Mutating a minibinder against an Aspergillus protein

The target was the translationally-controlled tumor protein homolog from Aspergillus.

Target sequence: MIIYTDIISGDEVLADTYNIKTVDGVLYECDCRKYLKKANEDFELEGANPSAEGGDDDAGGEGEAVMVHDIEDQFRMNWLKTEEGLKPSKDAFKSHLKTYMKKVLTKLTEKGAPQETIDEFKKGAPAAVKKILANYDNYDVLMGQSMDGDAMHILIDFREDGVTPYATLWKHGLEEMKV

Starting binder sequence: GRRRRRREEYEEFLIDKLARRFLKVRRAYREGRSPEKEEIFERLVELLRRMSGRDLSVEEYARLDPEEIREILREIGVERFERLFDRIAYEVLQ

Modelled complex:
Amino acid sequence: MIIYTDIISGDEVLADTYNIKTVDGVLYECDCRKYLKKANEDFELEGANPSAEGGDDDAGGEGEAVMVHDIEDQFRMNWLKTEEGLKPSKDAFKSHLKTYMKKVLTKLTEKGAPQETIDEFKKGAPAAVKKILANYDNYDVLMGQSMDGDAMHILIDFREDGVTPYATLWKHGLEEMKV
Amino acid sequence: GRRRRRREEYEEFLIDKLARRFLKVRRAYREGRSPEKEEIFERLVELLRRMSGRDLSVEEYARLDPEEIREILREIGVERFERLFDRIAYEVLQ
């Protein structure tokens, strides 16, 4: 089994148990699945009373059940939210991407990645950034467990069937770990 | 003020996003290639009938103008419809 870790934060964010497709040479896409999970073991949820907002979606447990993404749950990810509870603005996301691209390139160089790998990233990243920014309204944003603001922003949207979520990750922002 | 304007814009974004999901499921219904997606669409229509009080048939929703879909979602509120949308999809696709 291969686990993929964020080269900046070290967070585990993907595994080869997902059906991973390479897109534009620089992105990974994988289909996700939403399922019901009981929000029962977290004392923060107890104190916050998770039933106060929409916990009536109960799957029949004693605690409120919520729909979660499999990748979110497996890797303990967090939705990125502003103080207002909204996803980051397009401008904030664009600013992050500029810094992120530089950090990825620095990490690839530091670890002695083949020049072909570095060239692949440099060649494909501009078009991928442009496409992502053009579609930013469609995305929700996940962060790895550490919530490292410099690390990858993982993008969640729905496939053309309207019901299958999928995640988009930067291929060159990941390192493989055999387990 | 400014924070209220941003919240209102975000709510319209959520309406548009949910409408696009609904219309994608509707397209799958109209193409007739996936029994699961057809069932999801039919159940979403029933949900819309109950939440909006609009007594439109499945076939009428299949032809309804996208702007009218957005207006219905605006009337009934997106949070509850989205949660029930996801639950319907989960139940049908499991």

Every structure and every effect on binding described here was computed, not measured.

The first round changed R to V at binder position 27, in helix 1, where the arginine formed a salt bridge with target E160. The resulting binder was predicted to hold the target about as tightly as the starting design, which was retained. V27 made no lasting contact, while binder R6 gained a salt bridge with target E84. Either the original bridge was worth little or the new one compensated.

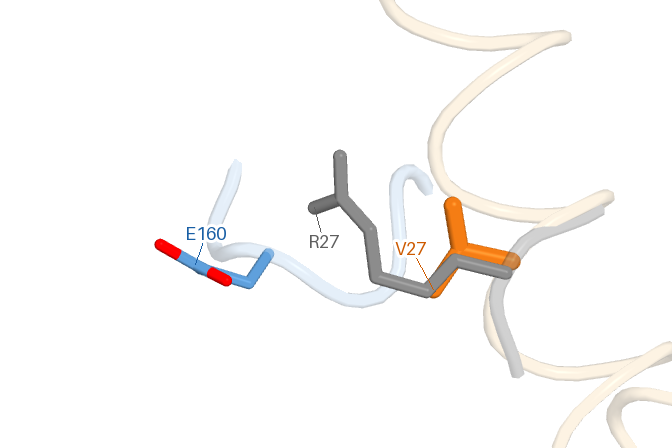
R to V at position 27 beside target E160, with the old side chain gray, the new one orange and the target blue. Here and below, any dashes link polar atoms that lie close in one sampled model; the text goes by what most predictions agree on, which may be fewer bonds.

Next came A to F at position 89, in helix 5, where the alanine rested against target V163. With phenylalanine in place, the binder fell far short of the starting design in the predictions. It could not be placed on the target with confidence, so there were no new contacts to interpret. A bulky ring probably did not fit where a methyl group had sat.

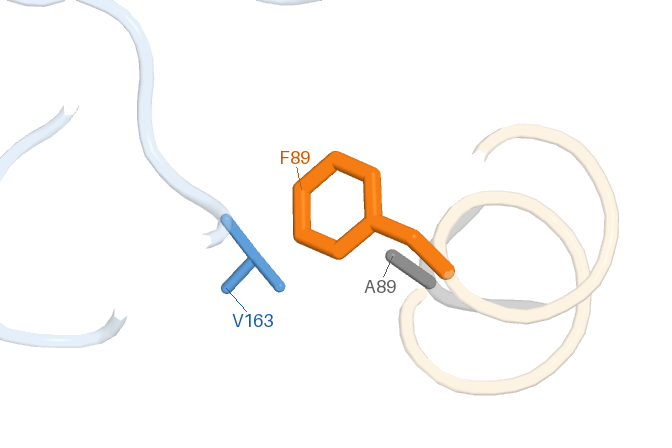
A to F at position 89, with target V163.

The third round tried R to Q at position 3, a helix 1 residue that only grazed target E84. The computed verdict was an equivalent binder, and the mutation was dropped. Glutamine grazed E84 too, and binder R6 came to lie against target L86. The charge at position 3 seemed dispensable.

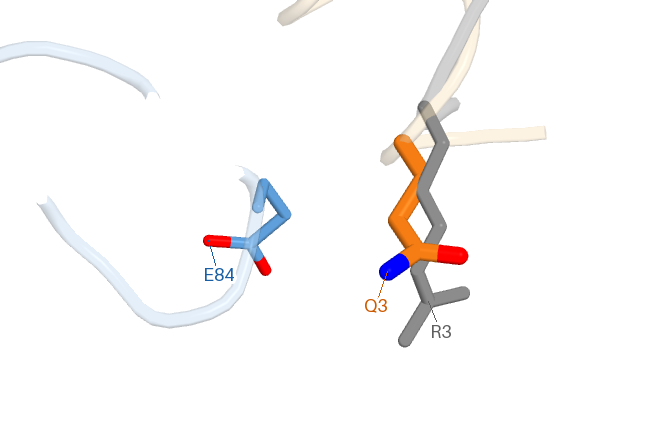
R to Q at position 3, with target E84.

The fourth round changed R to W at position 21, in helix 1. This arginine lay against target F158 and hydrogen-bonded to the backbone of target G162. Carrying tryptophan, the modelled complex appeared far less stable than the starting one, and no reliable binding arrangement emerged. A rigid indole probably could not mimic arginine, whose flexible stem can pack while its tip reaches a backbone carbonyl.

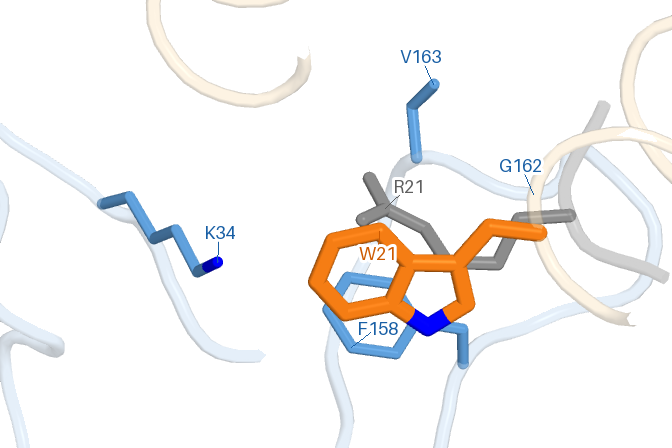
R to W at position 21, with target K34, F158, G162 and V163.

The fifth round paired R to K at position 3 with R to H at position 27. The first arginine had brushed target E84, and the second had bridged to target E160. The prediction suggested little change in affinity, and neither mutation was kept. Neither new residue held a steady contact. No replacement bridge appeared this time, strengthening the inference that binder R27 contributed little.

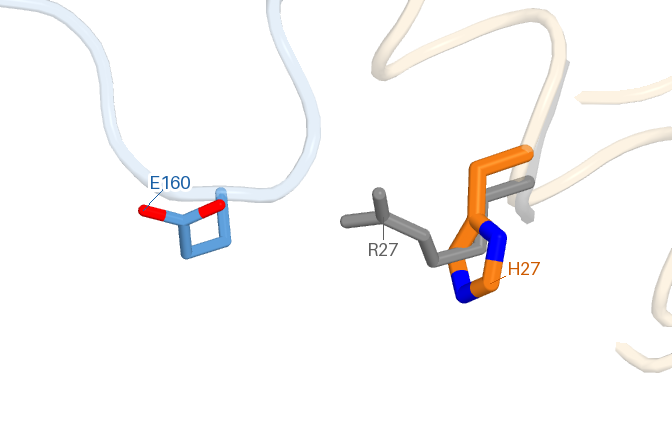
R to H at position 27, with target E160.

The sixth round tested R to S at position 21, again replacing the arginine that met target F158 and G162. The result was predicted to be a far looser binder than the starting design, with no trustworthy placement on the target. Since a small side chain fared badly as well as a large one, crowding alone was an unlikely explanation. Arginine's own reach and hydrogen bonding probably mattered.

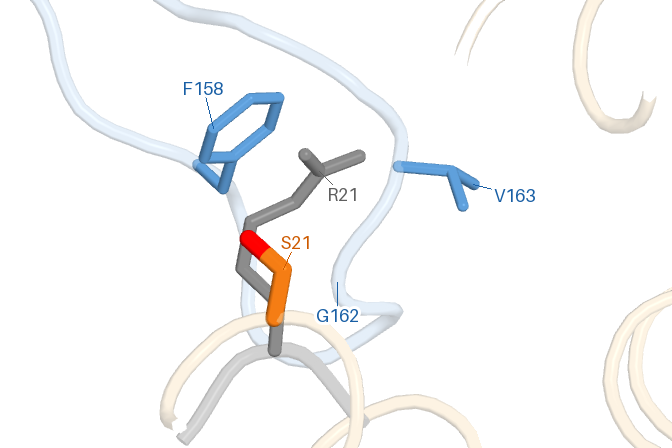
R to S at position 21, with target F158, G162 and V163.

The seventh round changed K to M at position 37, in helix 2. The lysine lay against target D161 and V163 and formed a salt bridge with D161. With methionine in place, the binder was predicted to outperform the starting design, and it became the best design so far. M37 still touched both residues, without the bridge. A charge at an interface must shed some water, and lysine's bridge may not have repaid that cost.

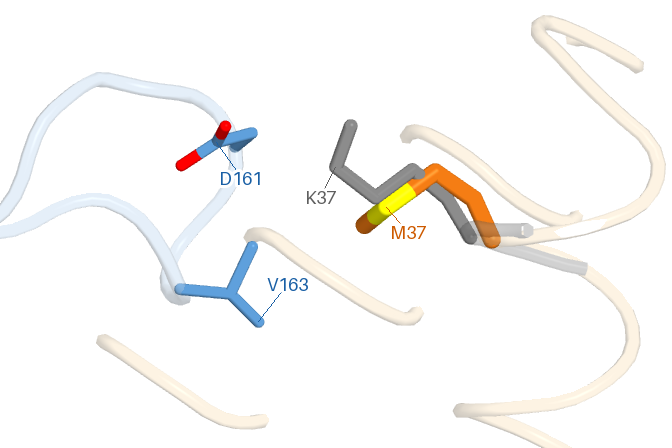
K to M at position 37, with target D161 and V163.

With M37 carried forward, the eighth round tried E to L at position 42, a helix 2 site without steady target contact. The variant was computed to be on a par with the best design so far and was set aside. Leucine did not engage the target either, which probably explained the tie. Elsewhere, binder F13 gained contact with target K87, and binder R7 lost a hydrogen bond to the backbone of target E84.

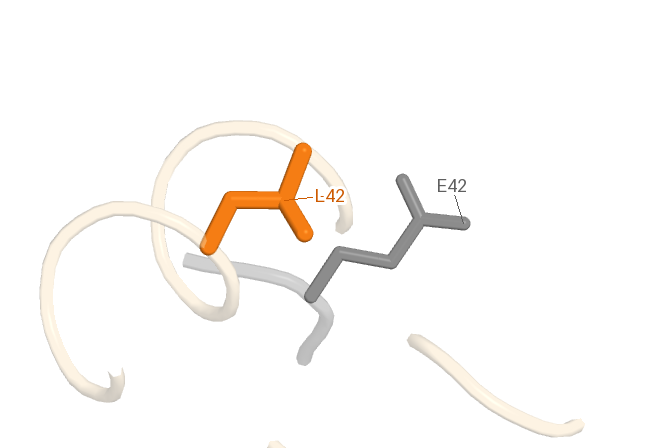
E to L at position 42, with no target residue near enough to draw.

The ninth round changed F to H at position 85, in helix 5, where the ring lightly touched target G162 and V163. The modelled complex appeared less stable than that of the best design so far. Histidine kept the same faint contacts. The shifts at binder F13 and R7 recurred, and binder K24 lost a salt bridge to target E160. The local contacts did not explain the decline, though phenylalanine may have supported the binder's own hydrophobic packing.

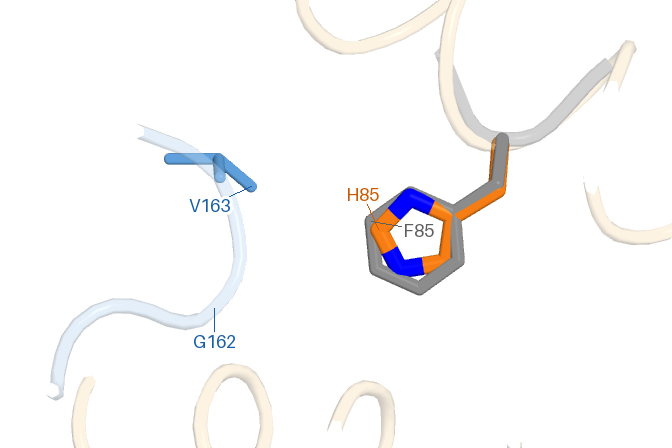
F to H at position 85, with target G162 and V163.

The tenth round tried M to G at position 37, removing the side chain that lay against target D161 and V163. Predicted affinity stayed near that of the best design so far, and M37 remained. Glycine made no steady contact, and binder R7 again lost its bond to target E84. The earlier gain therefore probably owed more to removing lysine than to methionine's packing.

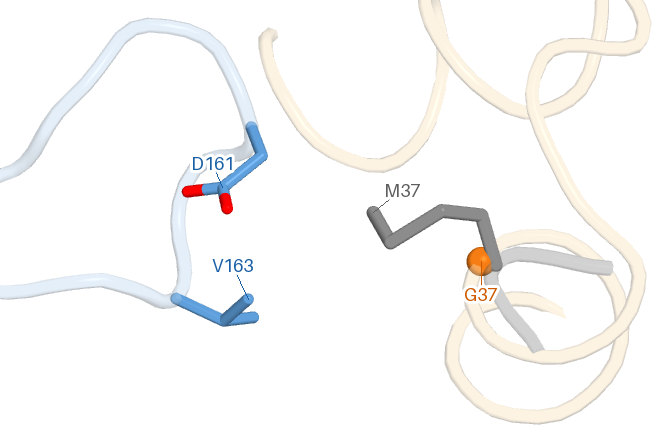
M to G at position 37, with target D161 and V163.

The eleventh round changed Y to A at position 90, in helix 5, where the tyrosine rested on target Y35 and M67. The resulting binder was expected to be about as tight as the best design so far and was not adopted. Alanine only skimmed target K34 and M67. Despite its size, the aromatic ring apparently added little.

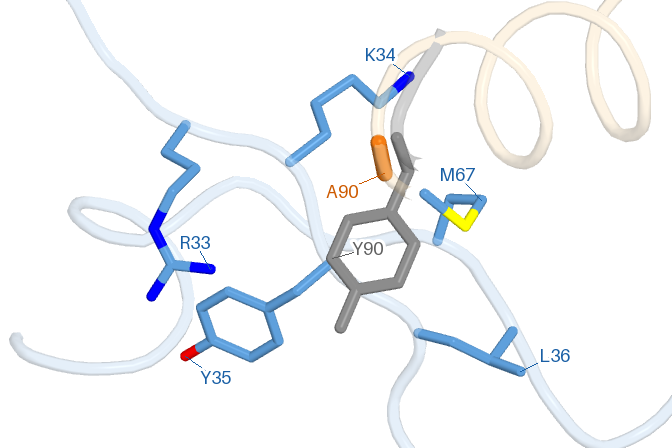
Y to A at position 90, with target R33, K34, Y35, L36 and M67.

The twelfth round combined F to Y at position 13 with G to D at position 77. Binder F13, in helix 1, just reached target D137, while G77 sat in a binder loop without steady target contact. With both in place, the binder surpassed the best design so far in the predictions, and both were carried forward.

Y13 lay against target L86 and K87 and hydrogen-bonded to target D140, while binder D77 stayed unengaged. Binder R6 gained contact with target E84 as binder R7 lost its bond there, and binder R20 bonded to the backbone of target D137. Tyrosine's added hydroxyl, well suited to an aspartate partner, offered a plausible explanation, but neither mutation was tested alone.

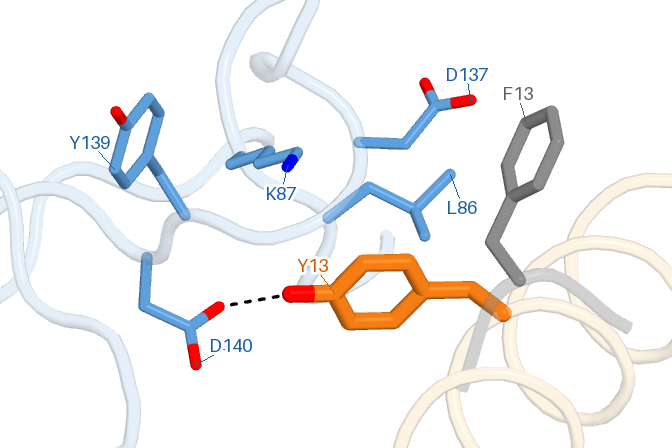
F to Y at position 13, with target L86, K87, D137, Y139 and D140.

The thirteenth round paired K to I at position 17, in helix 1, with I to D at position 40, in helix 2. The lysine had formed a salt bridge with target D140, and the isoleucine had rested against target V163. The computed verdict was an impaired binder relative to the best design so far.

I17 now touched target N138, D40 scarcely reached target V163, and the binder shifted. Its R7 and Y10 found new contacts around target E83, but its M37 and L93 left target V163 and its Y90 left target L36. Losing the bridge, placing a charge beside a hydrophobic valine, or both could have been responsible.

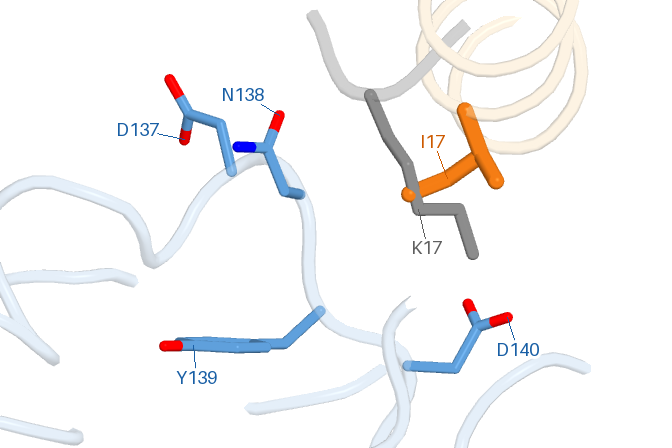
K to I at position 17, with target D137, N138, Y139 and D140.

The fourteenth round changed Y to H at position 10, in helix 1, where the tyrosine lay across target loop residues G85 and L86. The modelled complex appeared about as stable as that of the best design so far, which stood. Histidine kept the L86 contact, so a smaller ring seemed sufficient. Binder Y13 gained a hydrogen bond to the backbone of target Y139, and binder R27 lost its bridge to target E160.

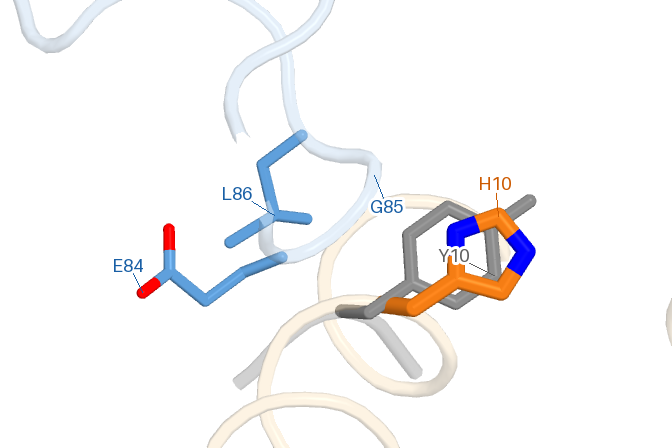
Y to H at position 10, with target E84, G85 and L86.

The fifteenth round tried Y to S at position 10, taking away the ring that met target G85 and L86. The prediction pointed to essentially unchanged affinity, and tyrosine stayed. Serine still touched L86, and binder Y13 and R87 gained hydrogen bonds to the backbones of target Y139 and A65, respectively. This position apparently needed no ring at all.

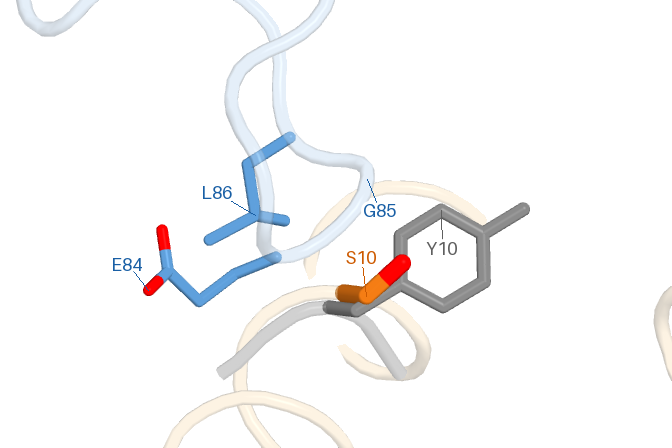
Y to S at position 10, with target E84, G85 and L86.

The sixteenth round combined R to V at position 21 with R to N at position 27. The former arginine had engaged target F158 and G162, and the latter target E160. The result was predicted to bind more loosely than the best design so far. V21 kept the F158 contact but lost the hydrogen bond to G162, and N27 had no steady partner. Binder R20 traded its bond to target D137 for one to the backbone of target N138 and a salt bridge with target D157. Earlier rounds made position 21 the likelier cause, although the pairing left this unproven.

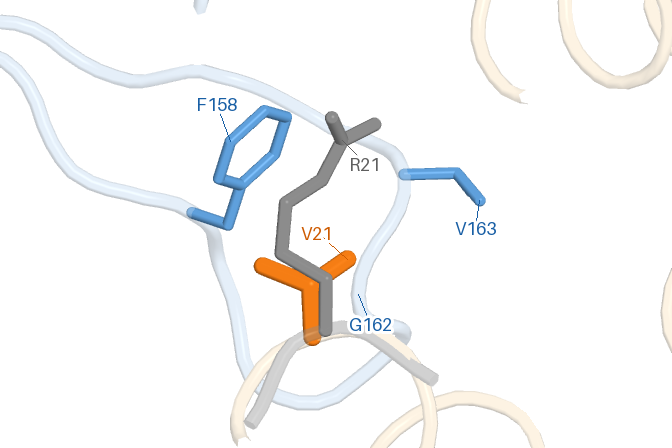
R to V at position 21, with target F158, G162 and V163.

The seventeenth round changed K to N at position 24, in helix 1. The lysine hydrogen-bonded to the backbone of target F158 and lay against target E160 and G162. With asparagine in place, the binder was predicted to outperform the best design so far, and the mutation was kept.

N24 touched only E160. Binder R20 lost its bond to target D137 and binder R27 its bridge to target E160. Further along the helix, binder R3 bridged to target E84, binder Y10 met the same residue, and binder R6 reached target L86. The shorter side chain may have let the helix settle differently, but the contacts gave no clear explanation.

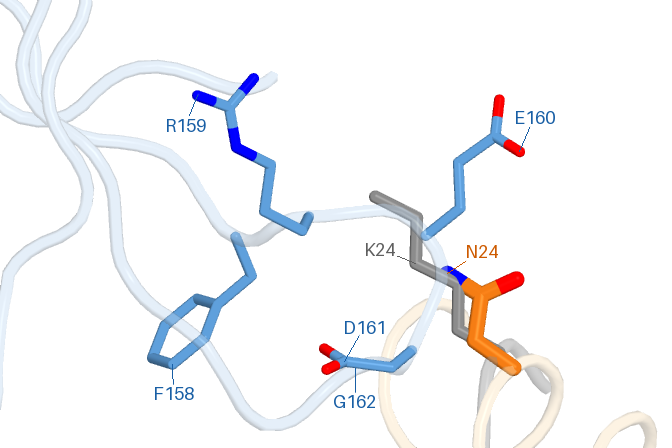
K to N at position 24, with target F158, R159, E160, D161 and G162.

That design was the best overall, and its predicted binding was far better than at the start. It carried F to Y at position 13, K to N at position 24, K to M at position 37 and G to D at position 77, and its interface was modelled with confidence.

Final binder sequence: GRRRRRREEYEEYLIDKLARRFLNVRRAYREGRSPEMEEIFERLVELLRRMSGRDLSVEEYARLDPEEIREILREIDVERFERLFDRIAYEVLQ

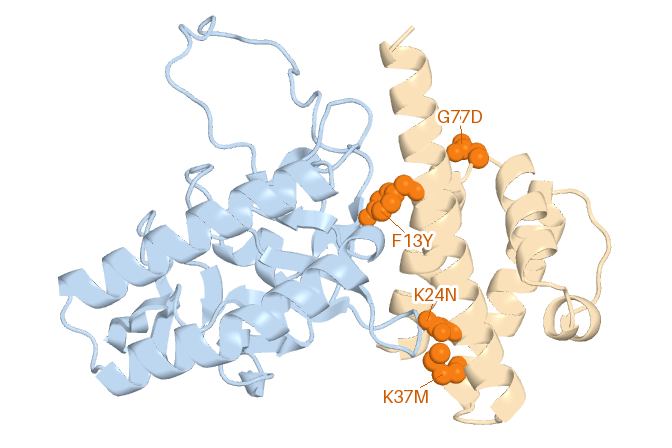
The final complex, with the target pale blue, the binder pale orange and the mutated side chains as orange spheres.

Against this target, the predictions favored a binder whose first helix presented arginine at position 21 to target F158 and the backbone of G162. Every variant that replaced it fared worse. They also favored tyrosine at position 13 and lysine at position 17, both engaging target D140, although that evidence came from paired mutations. Beside the target loop from E160 to V163, uncharged residues were preferred to lysine at binder positions 24 and 37 despite the loop's acidity: asparagine at 24, and methionine or even glycine at 37.

Around target V163, the favored surface was nonpolar, with a small alanine at binder position 89, phenylalanine at 85 and, less certainly, isoleucine at 40. Binder positions 3, 10, 27, 42 and 90 tolerated the substitutions tried, while interface residues such as binder R20, V25, D86 and L93 went untested. The predictions argued most strongly against replacing binder R21 or adding bulk at position 89, and more tentatively against bringing polar or charged side chains close to target V163.